The target is the tRNA-(MS[2]IO[6]A)-hydroxylase MiaE-like protein from Actinomycetota: MEAMRPFVTPLTAFHDHTAPSDWLEGLVKAYVGDGLANDFYREIASFVDAETRALVLEVFADSGQAEFVVDRVRAAIEEDPKLGGRLALWGRRLVGEALSQAQRIAADRDSLAALLAGSVDRPGLDLAAIGRMLTRLTEAHTARMTALGLQA

The starting minibinder is: HEKKKDKKKKKIKEEIKEVIKIFRGFMKKHIKMLNKLKKHAKKSSGDFSEIIDIIIEFLALQFEDMGDEVEYIIERLKKEKRRKKRRRWR

Every structure and outcome here is a computational prediction, unconfirmed by experiment.

The first candidate carries H40→L in the binder's first helix and E50→Y in its second. The starting design, our initial baseline, has no reliable pose, so neither old residue has assignable contacts. Modelled with the target, the variant seems a weaker binder. It cannot be placed reliably either, leaving the loss unexplained.

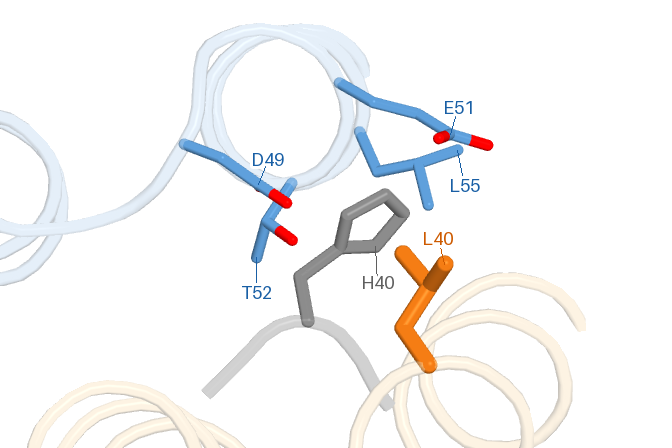
Binder H40→L near target D49, E51, T52 and L55, with the old side chain gray, the new one orange and target residues blue. Throughout, dashed lines are the polar contacts of just the one model drawn; some don't hold up in repeat predictions, and the text doesn't count them.

Next, E15→D shortens a first-helix acid and D47→Y puts a ring in the binder's loop, again at positions without known partners. Predicted binding is, tentatively, unchanged. The pose stays uncertain, and neither mutation is kept.

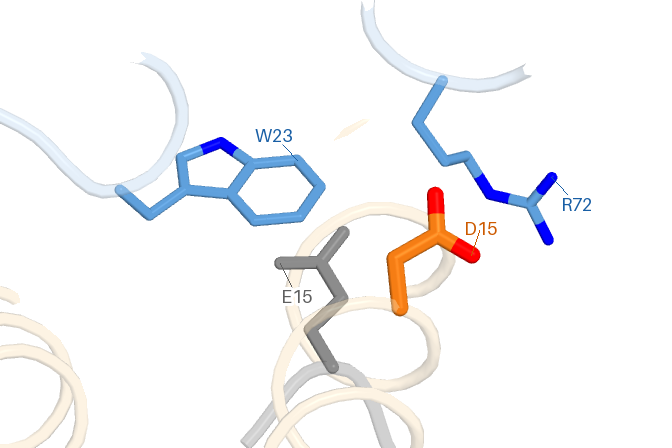
E15→D beside target W23 and R72.

E18→M and S44→H alter the first helix, whose contacts are still undefined. Together they enhance predicted binding and become the baseline. A pose emerges, with binder M18 against target W23, F68 and R72, and binder H44 hydrogen-bonded to target D49. These widely spaced contacts may fix the helix's register, though neither mutation can be credited alone.

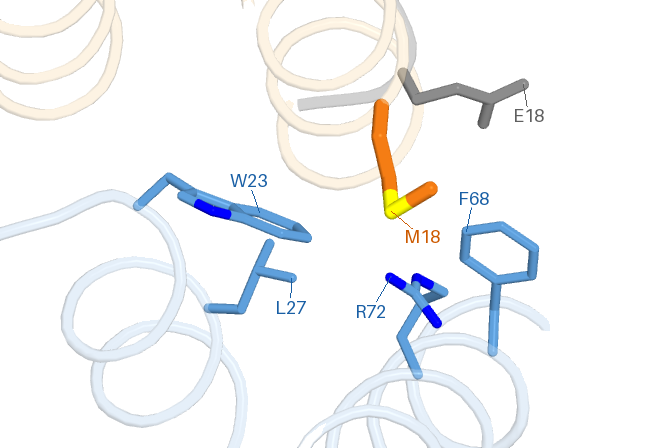
E18→M among target W23, L27, F68 and R72.

F26→L removes a ring lying against target A30, D34 and Q65, while R86→E reverses a second-helix charge with no stable partner. Relative to the baseline, this reduces computed binding. Of those partners L26 retains only D34, and binder M18 loses target W23 and R72. Leucine probably fills the site less well, and new second-helix contacts apparently do not compensate.

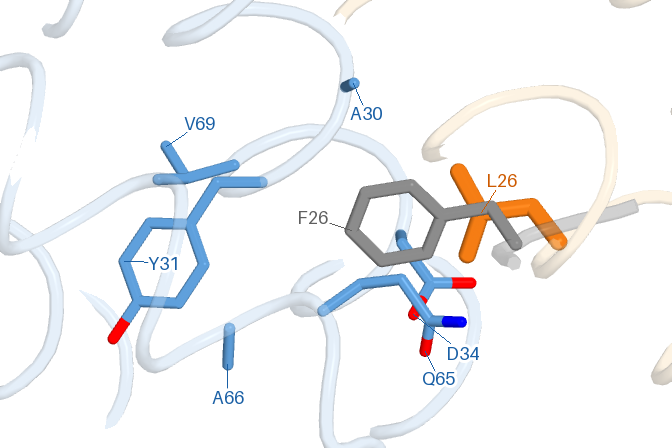
F26→L with target A30, D34, Q65 and their neighbours.

M18→Y replaces the methionine touching target W23, F68 and R72, and F48→Y adds a hydroxyl to a loop residue nestled against target F47, V48, D49 and R122. The pair is predicted to lower affinity. The binder no longer docks reliably; either site might object to a bulky ring with a polar tip.

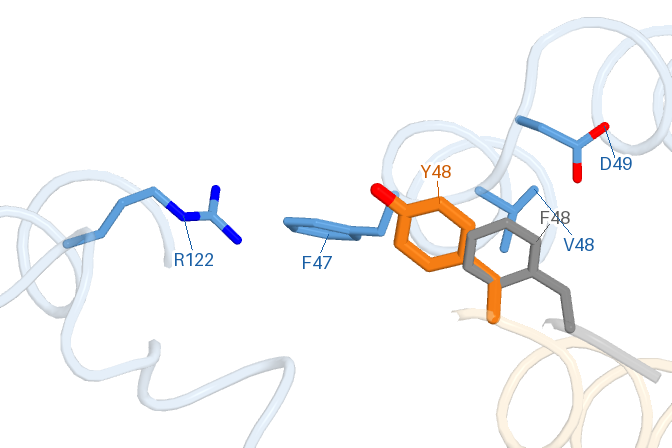
F48→Y beside target F47, V48, D49 and R122.

In the first helix, F23→K puts a charge where the ring meets target A30, and K36→G replaces a lysine paired with target E58. With both, the binder is expected to hold more loosely. K23 still reaches target A30, but G36 only grazes target L55. The missing salt bridge and glycine's poor helix propensity are plausible costs.

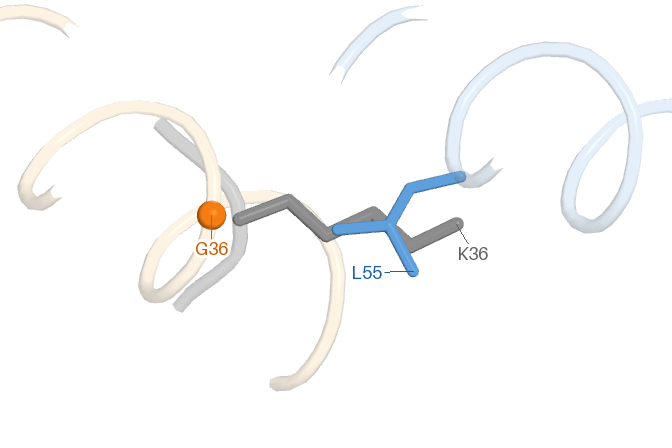
K36→G near target L55, with the old binder superimposed on the new pose.

F23→L tries a smaller hydrophobe against target A30, alongside E57→F, where the second helix touches target M4. The modelled variant appears a far weaker binder. No dependable pose remains, so contacts cannot tell us whether the lost ring or the replaced acid matters more.

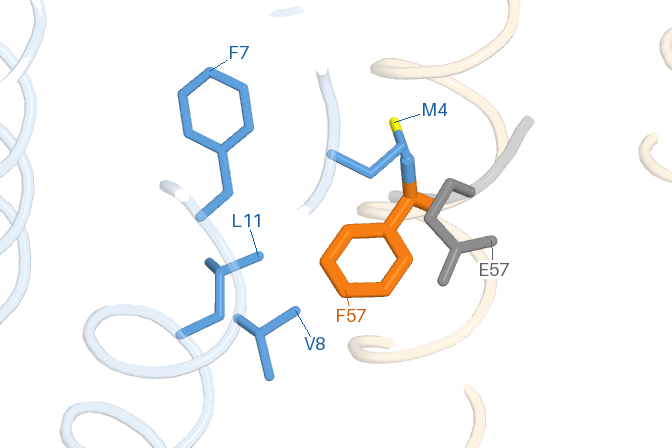
E57→F near target M4, F7, V8 and L11.

In the second helix, I51→L reshapes a side chain resting on target V48, and D68→N neutralizes one that brushes target H15. Predicted binding is tentatively improved, and both join the baseline. L51 reaches target F47 and L115 as well as V48, while N68 remains peripheral; binder V19 also gains target G26 and L27. Leucine's branching may suit this hydrophobic patch better, although its effect is not isolated.

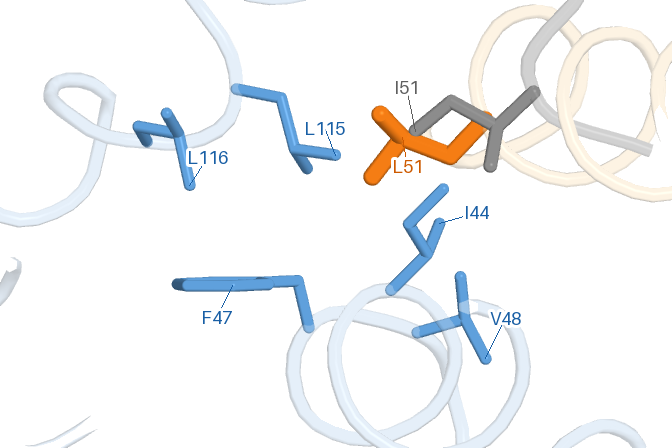
I51→L among target I44, F47, V48, L115 and L116.

I52→M changes a second-helix contact with target T52, and E57→P replaces an acid now touching target F7 and salt-bridged to target R109. Computed binding is greatly diminished. The pose becomes uncertain. Proline cannot make that bridge and likely disturbs the helix, though methionine may contribute.

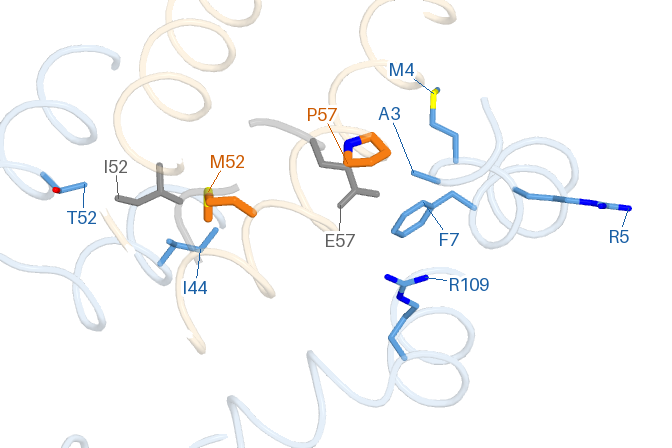
E57→P and I52→M with target residues including F7, I44, T52 and R109.

Further along that helix, L59→E charges a residue lying on target Y41, while E69→T replaces an acid that hydrogen-bonds to target H15 and pairs with target K29. The predicted effect is a large drop from the baseline. E59 gains a hydrogen bond to target Y41, but T69 merely skims its neighbours. Losing the salt bridge and partly burying a carboxylate could both be expensive.

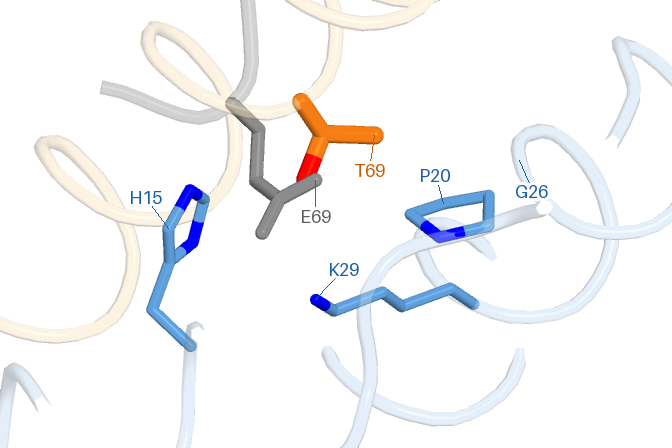
E69→T beside target H15, P20, G26 and K29.

I52→L and E69→Y revisit the contact with target T52 and the polar links to target H15 and K29. In the model, this sharply reduces affinity. There is no trustworthy pose to inspect, but the result fits a need for the acid at binder position 69, isoleucine at 52, or both.

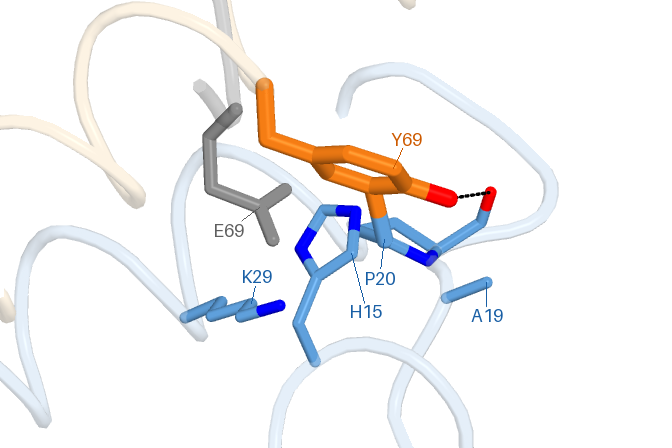
E69→Y near target H15, A19, P20 and K29.

H44→Y enlarges the residue bonded to target D49, and I55→M lengthens a second-helix side chain against target I44 and A45. This binder is predicted to hold far more loosely. Y44 hydrogen-bonds to target D49 and T52, and M55 trades target A45 for V56, so local contacts hardly explain it. Larger side chains may unseat packing elsewhere, since binder L51 loses target F47 and binder V19 loses target G26.

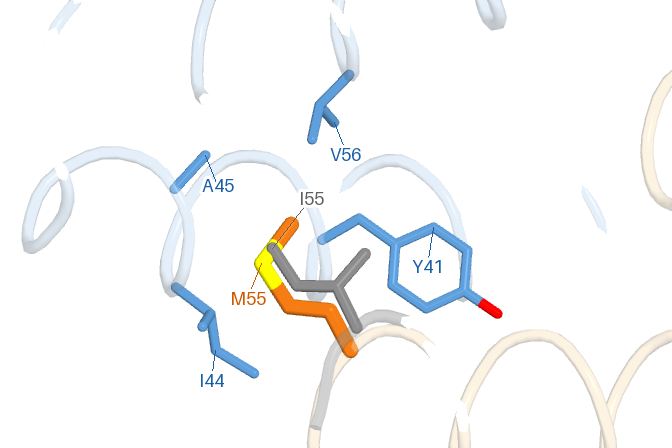
I55→M among target Y41, I44, A45 and V56.

H40→T replaces a histidine that touches target E51 and L55 and hydrogen-bonds to target T52; H44→D replaces the one bonded to target D49. The modelled candidate looks much weaker. Its placement is unresolved, but shorter side chains may fail to reach, and aspartate could be repelled by this acidic stretch.

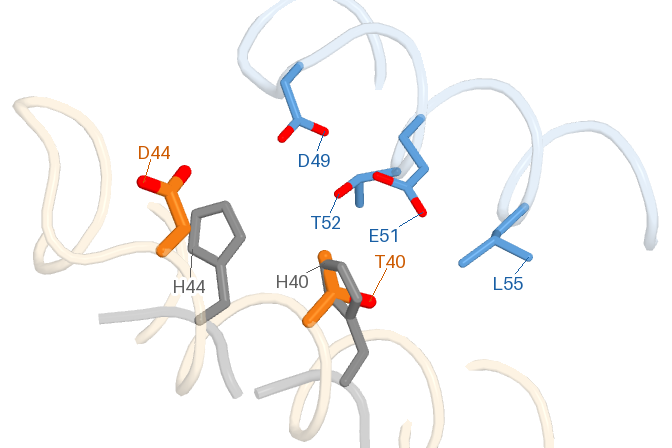
H40→T and H44→D opposite target D49, E51, T52 and L55.

V19→I adds a carbon where the first helix meets target W23, G26 and L27, and E64→T alters a second-helix residue just within reach of target M4. Predicted binding appears greatly reduced. No clear pose survives. Perhaps valine already fills the available space, though a role for the acid cannot be excluded.

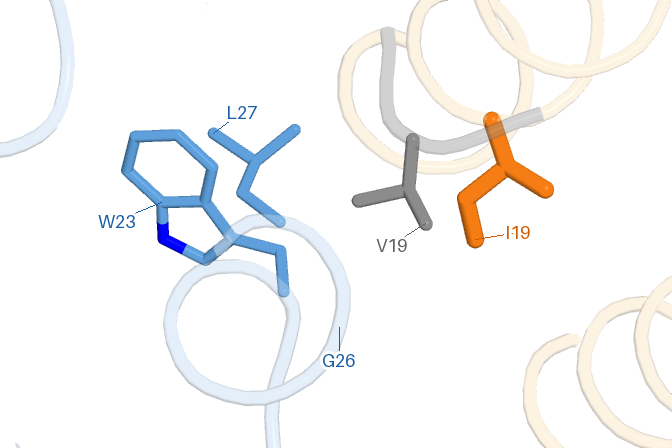
V19→I beside target W23, G26 and L27, with the variant superimposed on the earlier design's pose.

M18→E restores the starting residue where methionine contacts target W23, F68 and R72, and I73→L changes a second-helix residue without a persistent partner. Computed binding is enhanced, and both are kept. E18 lies against target F68 and forms a salt bridge with target R72, while L73 remains unengaged. The pose shifts: binder H30 gains packing against target D34 and A37, and binder H40 loses its hydrogen bond to target T52. The charge pair is a plausible cause, but L73 could act indirectly.

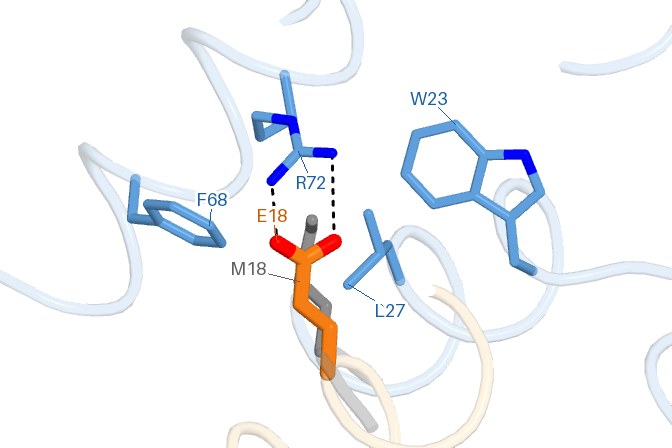
M18→E among target W23, L27, F68 and R72.

That candidate is the best overall, with a confidently modelled interface and far better predicted binding than the start. Its net mutations are S44→H, I51→L, D68→N and I73→L: HEKKKDKKKKKIKEEIKEVIKIFRGFMKKHIKMLNKLKKHAKKHSGDFSELIDIIIEFLALQFEDMGNEVEYLIERLKKEKRRKKRRRWR

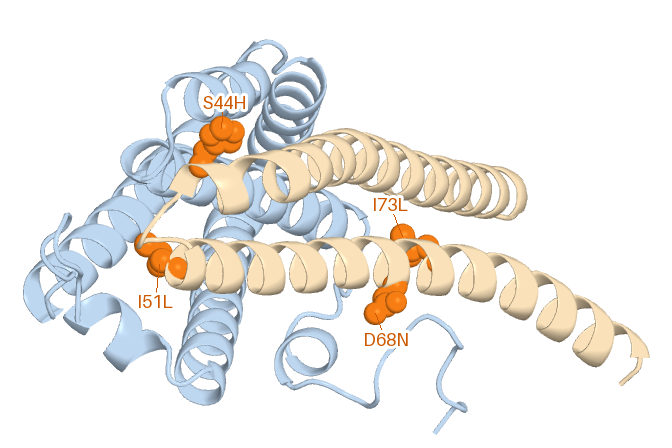
The final complex, with the target pale blue, the binder pale orange and side chains differing from the start as orange spheres.

For this target, the predictions favor two helices presenting closely fitted hydrophobic side chains. Binder V19, I22, F23 and F26 cover the region around target W23, L27, A30 and Q65. Binder F48 and L51 meet target F47, while binder I52, I55, F58 and L59 cover target F40, Y41 and I44. Around these, the models favor complementary polar groups: binder acids at 18, 57 and 69 for target R72, R109 and K29 respectively, lysine at 36 for target E58, and histidine at 44 for target D49.

Because the mutations come in pairs, individual preferences remain inferences. With that caution, the predictions argue against removing those polar partners, putting proline or glycine in the helices, trimming the rings at binder 23 and 26, making 48 or 59 more polar, or reshaping 19, 52 and 55, even conservatively.